Substitutions in a minibinder against fatty acid-binding protein 5

Target, fatty acid-binding protein 5: MATVQQLVGRWRLVESKGFDEYMKEVGVGMALRKVGAMAKPDCIITSDGKNLSIKTESTLKTTQFSCKLGEKFEETTADGRKTQTVCNFTDGALVQHQEWDGKESTITRKLEDGKLVVVCVMNNVTCTRVYEKVE

Starting binder, 64 residues: ETVRDLYYRLARVIRRLWGSFDYNDRRFFTEFLRMGRRGELRPRFKNVESQKRFLRRLIEVLSQ

A model of the two together, with the target as the first chain:
Amino acid sequence: MATVQQLVGRWRLVESKGFDEYMKEVGVGMALRKVGAMAKPDCIITSDGKNLSIKTESTLKTTQFSCKLGEKFEETTADGRKTQTVCNFTDGALVQHQEWDGKESTITRKLEDGKLVVVCVMNNVTCTRVYEKVE
Amino acid sequence: ETVRDLYYRLARVIRRLWGSFDYNDRRFFTEFLRMGRRGELRPRFKNVESQKRFLRRLIEVLSQ
Repeated sequence: MATVQQLVGRWRLVESKGFDEYMKEVGVGMALRKVGAMAKPDCIITSDGKNLSIKTESTLKTTQFSCKLGEKFEETTADGRKTQTVCNFTDGALVQHQEWDGKESTITRKLEDGKLVVVCVMNNVTCTRVYEKVE
Repeated sequence: ETVRDLYYRLARVIRRLWGSFDYNDRRFFTEFLRMGRRGELRPRFKNVESQKRFLRRLIEVLSQ
């Protein structure tokens, strides 16, 4: 039975496709896109089933959010956006929906073949990033 | 070449690009260069050589 607990752990980025395009669609500036493209962050997910925390550690910046599943909260993203965000676990995936300035983006995290597959979508732009378990 | 030398080189590249940076880019690099002038090692750099490698790569990427 799939639960958000399956995603708990420290994950290290091993593959990225479409990230620059996604960041550009989101409105990330050229300099921060270049920095983001060179980063190979770790993603640390913790949860007790109701509460969720995701911490992203990269060479230059560590960001973190904590929330209750199903409850909207204000998120400050790594690139500086203030978003209204809600995270839900459905159909084996952790779905993070962000809204800001009349825009929206969805980040989906799912376990596939023992790897954390993260799909970021905004408009018709899709980014896929794959992480492997570290601990 | 020292970490301080690399931060000076990075500062010159950033100055050349300043007009094309948005507010968040400028804020990020202002803080980043401030830390470099202080000789501070960021928590994620394991050692000086890692820091140098990162700075060289960043200069290269920004110069393209």

The site includes a helical stretch of the target (M30, A31, L32, K34, V35, M38) and the preceding G29, along with strand and loop residues from S58 to T62 and D79 to R81. All structures and binding outcomes here are computational estimates, and none has been measured. Each step is compared with the parent, the best design so far, and only improvements are carried forward.

Q: Binder D25 meets target G29 and A31 and hydrogen-bonds to the L32 backbone, while binder F28 lies against target L32, V35 and L60. Is the variant with D25Y and F28Y predicted to bind better?

A: No, predicted worse. The variant cannot be placed reliably, so its contacts are unknown. Losing the aspartate's hydrogen bond or putting a hydroxyl among nonpolar residues could be responsible.

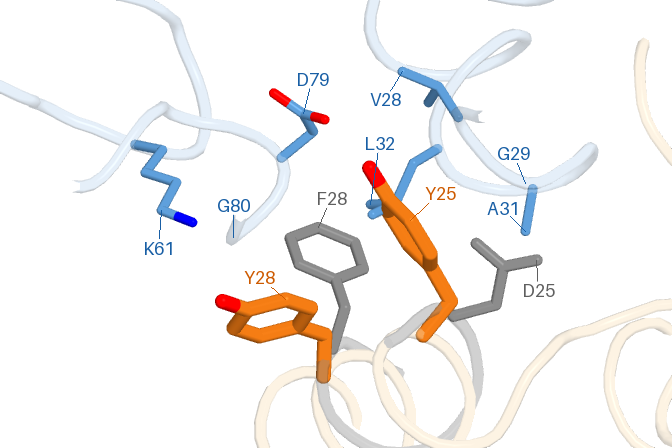
D25Y and F28Y on the parent's pose near target A31, L32 and D79, with old side chains gray, new ones orange and target residues blue. The close-ups each come from a single predicted structure, whose polar contacts are dashed; the text follows the consensus of the predictions, so the two can differ.

Q: Binder F29 touches target A31 and V35, and binder F54 touches target M38, T59 and L60. Do F29K and F54N make a weaker or stronger partner?

A: Much weaker, the prediction says, and no dependable arrangement emerges. Both substitutions offer polar groups to a largely hydrophobic surface, which probably undermines packing.

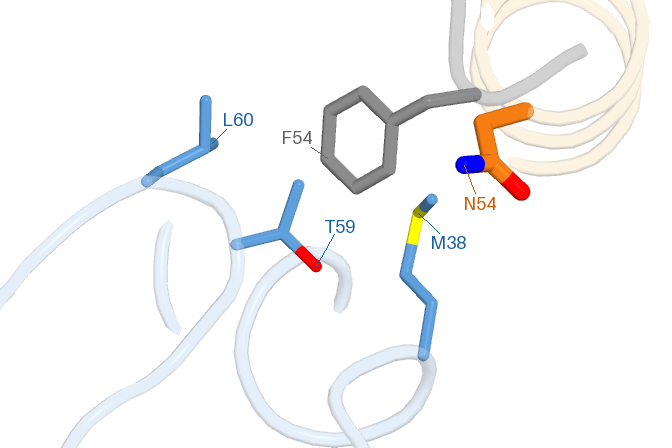
F54N laid onto the parent's pose, beside target M38, T59 and L60.

Q: Binder loop residue D22 only grazes target G27 and G29. Is D22T worth making?

A: Probably, yes. A gain in binding is predicted, and T22 is kept. It just brushes target G29, and binder R42 loses its hydrogen bond to the target's L60 backbone, so the contacts do not explain the gain.

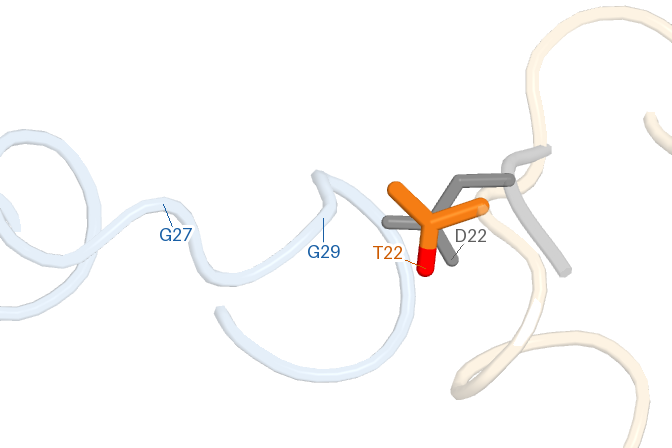
D22T beside target G27 and G29.

Q: The binder's terminal Q64 has marginal contact with target K34. Suppose Q64S were present: would binding be poorer?

A: No, it is predicted to be about as good, and Q64 stays. Serine is just as loosely associated with target K34, so little seems to be at stake.

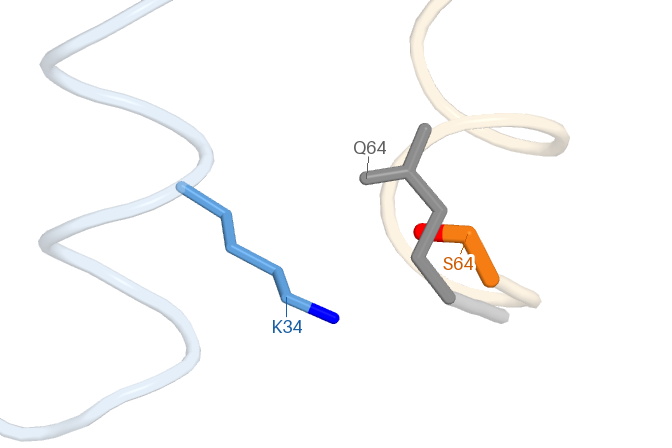
Q64S beside target K34.

Q: Binder F29 covers target A31 and V35, while binder R44 touches target T59 and hydrogen-bonds to the L60 backbone. Is F29W with R44Q predicted to be better?

A: No, predicted worse. W29 retains the same neighbors, but Q44 loses the bond and only skims target S58 and T59. Binder L62 also leaves target A31. Either the shorter glutamine or the larger ring could be costly.

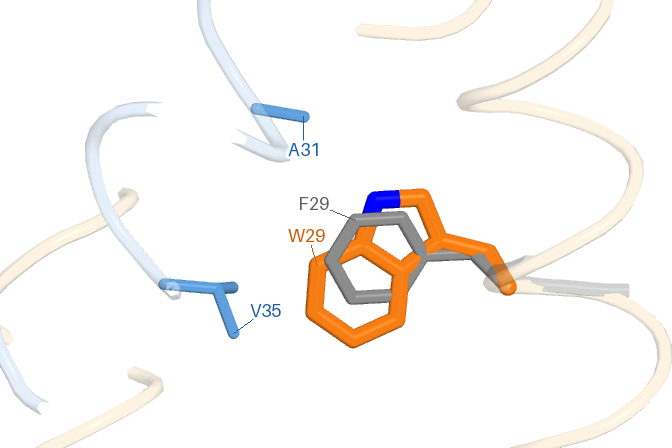
F29W beside target A31 and V35.

Q: D25, in the binder's second helix, contacts target G29 and A31 and bonds to the L32 backbone. Is the D25E variant a weaker or stronger partner?

A: Much stronger, as modelled, and it becomes the parent. E25 lies against target G29, A31 and L32 and hydrogen-bonds to the backbone of M30, A31 and L32. The extra methylene probably lets the carboxylate cap the start of the target helix, where backbone NH groups lack helical partners.

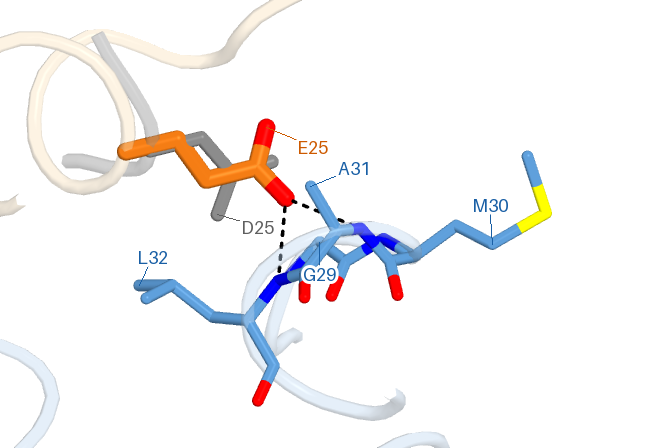
D25E beside target G29, M30, A31 and L32.

Q: V61, in the binder's fourth helix, touches target K34 and M38, and its backbone hydrogen-bonds to K34. Is V61W worthwhile?

A: Probably not; binding is predicted to fall sharply. W61 keeps those contacts and adds target A37, while binder F28 loses target K61. The bulky ring may disturb how the binder sits, though the contacts hardly explain so large a loss.

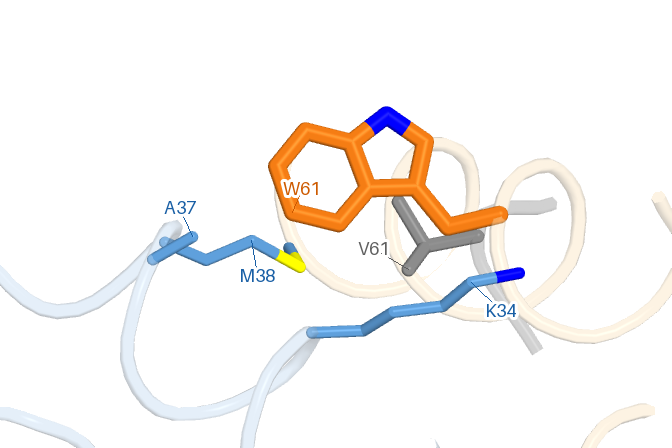
V61W beside target K34, A37 and M38.

Q: Binder T22 brushes target G29, and binder E25 holds the target backbone from M30 to L32. With T22S and E25W, would this become a poorer binder?

A: Yes, a poorer one by prediction. The binder shifts, with S22 just reaching target D79. W25 meets target L32, L60, K61 and D79 and bonds to the A78 backbone, while binder F28 leaves target L32 and V35. Losing the helix cap plausibly outweighs the new contacts.

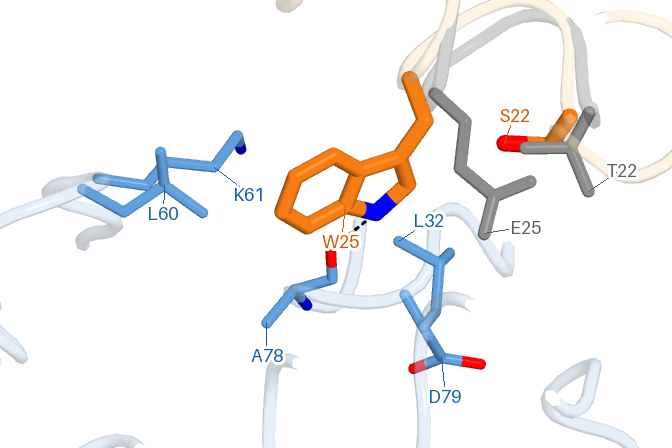
E25W and T22S near target L32, L60, K61, A78 and D79, with the parent laid onto the new pose.

Q: Binder R44 bonds to the target backbone at T59 and L60, and binder V61 rests on target K34 and M38. Is R44Y with V61Q predicted to bind better?

A: No, predicted far worse. Y44 touches target T59 without those bonds. Q61 stays against target K34 but loses both its backbone bond there and the M38 contact. Losses at either position may contribute.

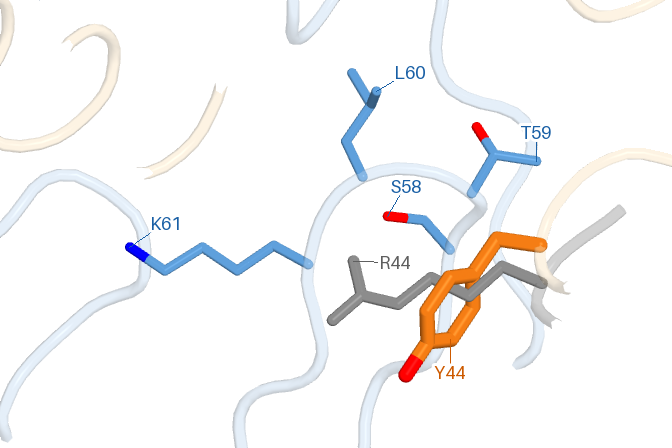
R44Y beside target S58, T59, L60 and K61.

Q: Binder E25 caps the target helix, and binder F28 nestles among target L32, V35, L60 and K61. Do E25W and F28Y give a weaker or stronger partner?

A: Far weaker, as computed. The binder moves, W25 and Y28 bond to the target backbone at A78 and L60 respectively, and binder F29 trades target A31 and V35 for L60. Both W25 variants shift, suggesting that glutamate helps set the binder's position.

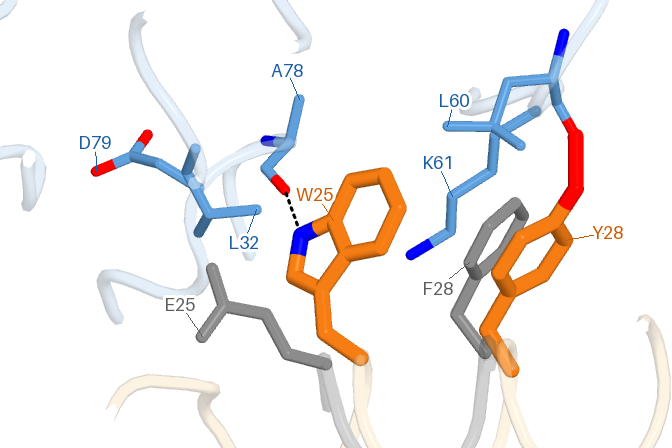
E25W and F28Y near target L32, L60, K61 and A78, with the parent laid onto the new pose.

Q: Binder N24 sits against target D79 and hydrogen-bonds to its backbone. Is N24K worth it?

A: Not for binding; no change is expected. K24 touches target G80 instead, and binder F28 loses target K61. The asparagine's bond appears dispensable, though the parent keeps it.

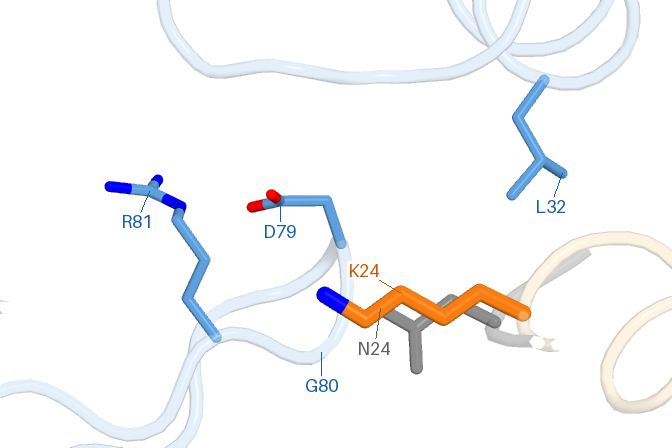
N24K beside target D79, G80 and R81.

Q: Binder F29 lies over target A31 and V35. Suppose F29M were present: would binding suffer?

A: No, it is predicted to be about as good, and F29 stays. Methionine touches both residues only lightly, but binder L62 gains contact with target V35, which may compensate.

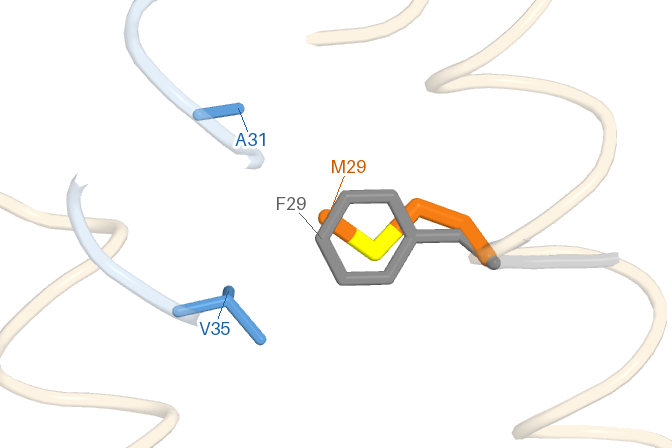
F29M beside target A31 and V35.

Q: Binder F32 contacts target L60, and binder L58 contacts target M38. Is the variant with F32Y and L58M predicted to be better?

A: Yes, predicted better, and both enter the parent. Y32 still meets target L60, while M58 spans target V35, M38 and L60. Binder F28 leaves target V35, and binder R44 trades its backbone bonds for contact with target E57 and S58. Flexible methionine may fill the hydrophobic patch better, but neither substitution is tested alone.

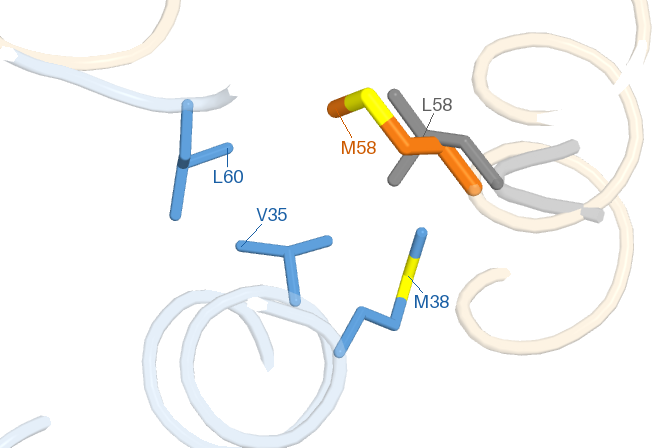
L58M beside target V35, M38 and L60.

Q: Binder F21 leans on target A31, and binder R57 on target M38. Do F21W and R57V make a weaker or stronger partner?

A: Weaker, by prediction. Both new residues keep those neighbors, but binder V61 loses target M38 and its backbone bond to target K34. The changed shapes may loosen the end of the binder's fourth helix.

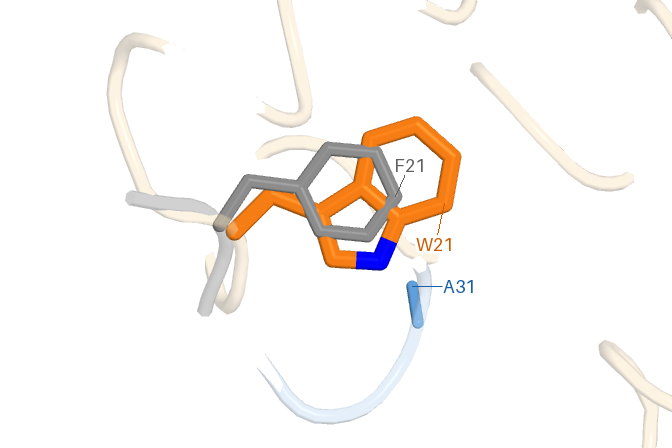
F21W beside target A31.

Q: Binder R57 and M58 both touch target M38, and M58 also reaches target V35 and L60. Is R57Y with M58W worth making?

A: Probably not; a large drop in binding is predicted. Y57 retains target M38, but W58 touches only V35 and L60. Neighboring aromatic rings may be too bulky for this surface.

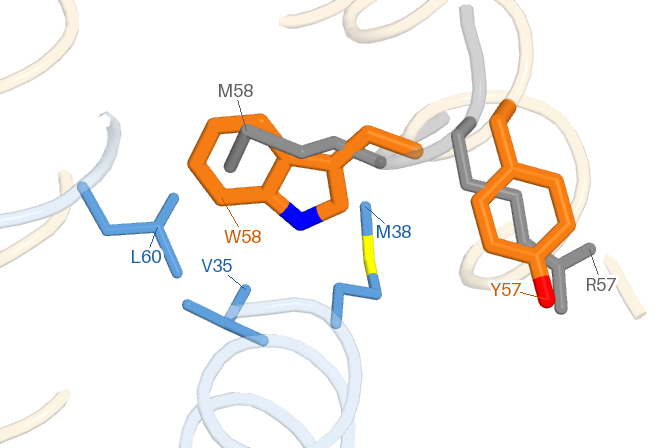
M58W and R57Y beside target V35, M38 and L60.

Q: Binder loop residue N47 has no lasting contact with the target. Would N47S make a poorer binder?

A: No, predicted binding is about the same, and N47 stays. Serine does not engage the target either, which probably accounts for the tolerance.

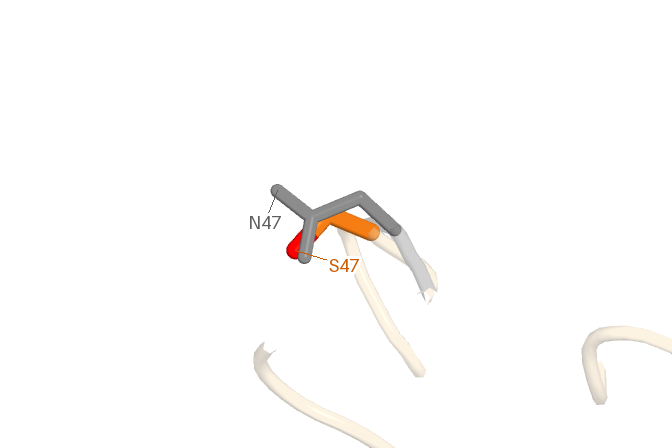
N47S, with no target residue near enough to draw.

Q: F29, in the binder's second helix, still contacts target A31 and V35. Is the F29I variant predicted to bind better?

A: No, predicted far worse. I29 meets target L32 instead, and binder E25 loses its bonds to the target's M30 and A31 backbone. Since unbranched methionine is tolerated in an earlier parent, isoleucine's branching near the backbone may be what upsets the cap.

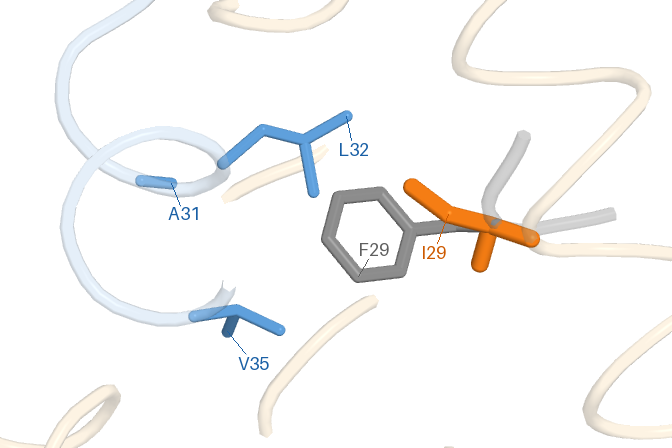
F29I beside target A31, L32 and V35.

Q: Binder R44 forms salt bridges with target D42 and E57 near the like-charged R10, while binder R57 touches target M38. Do R44K and R57Q give a weaker or stronger partner?

A: Neither, as modelled, so both arginines stay. K44 keeps the bridge to target D42, loses E57 and lies near R10 and R12. Q57 still touches target M38. Retaining that charge and that contact seems sufficient.

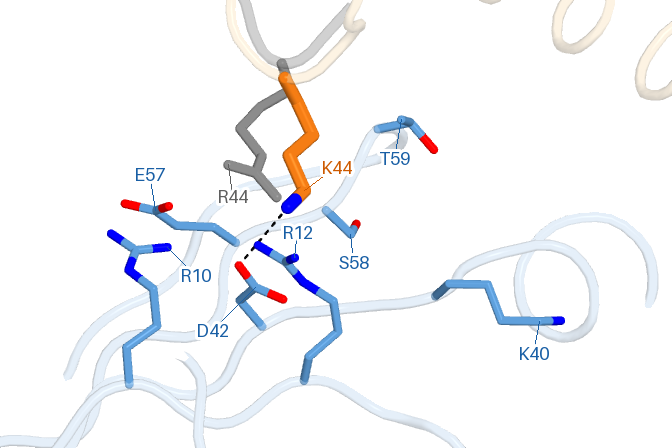
R44K near target R10, R12, D42, E57, S58 and T59.

Q: Binder F21 rests on target A31, while P43, in the binder's third helix, makes no persistent target contact. Are F21M and P43S worthwhile?

A: Probably, yes. A gain in binding is predicted, and both are kept. M21 only grazes target A31, and S43 stays clear. Binder R44 regains its bond to the target's L60 backbone and leaves target R10, while binder Q64's backbone bonds to target K34. Replacing proline may let R44 settle, though the substitutions cannot be separated.

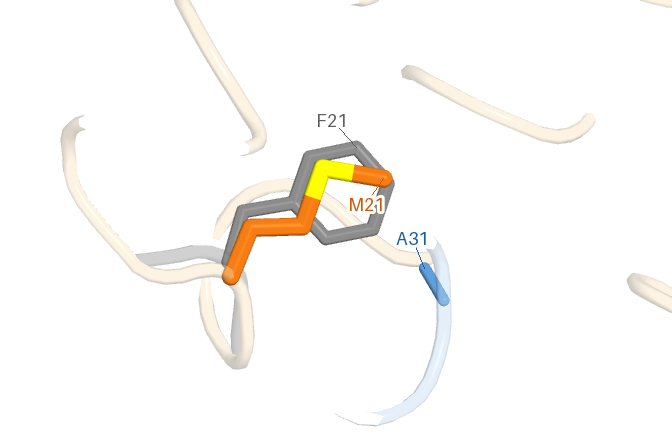
F21M beside target A31.

The best design carries F21M, D22T, D25E, F32Y, P43S and L58M and is predicted to bind far better than the start: ETVRDLYYRLARVIRRLWGSMTYNERRFFTEYLRMGRRGELRSRFKNVESQKRFLRRMIEVLSQ

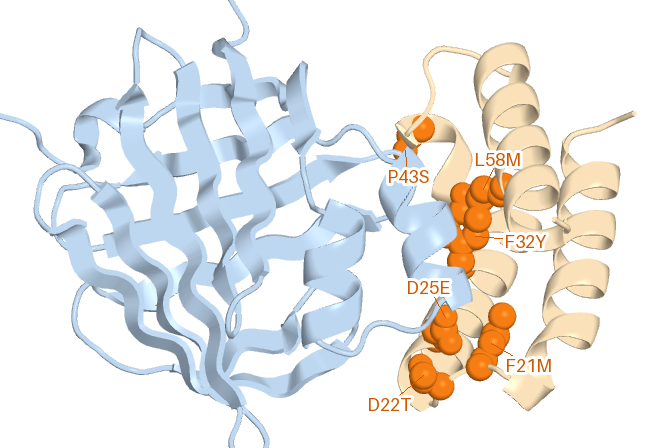
The final complex, with the target pale blue, the binder pale orange and side chains that differ from the start as orange spheres.

The predictions favor, most clearly, glutamate at binder position 25 to hydrogen-bond to the target backbone from M30 to L32. They also favor covering target A31, L32, V35, M38 and L60 with largely hydrophobic side chains, here binder F28, F29, Y32, F54, M58 and L62. Shape matters: binder position 29 accepts phenylalanine or methionine but not isoleucine, and position 61, beside target K34, prefers valine to tryptophan.

Toward the binder's edges, the favored designs have threonine at 22, methionine at 21 together with serine at 43, and a long, positively charged side chain at 44 near target T59. Binder positions 24, 47 and 64 tolerate the polar alternatives tried.

The predictions argue against giving up the helix cap, making the hydrophobic face polar or adding bulk merely to gain contact. Every variant that introduces tryptophan is predicted to bind worse, although most carry another substitution that may share the blame.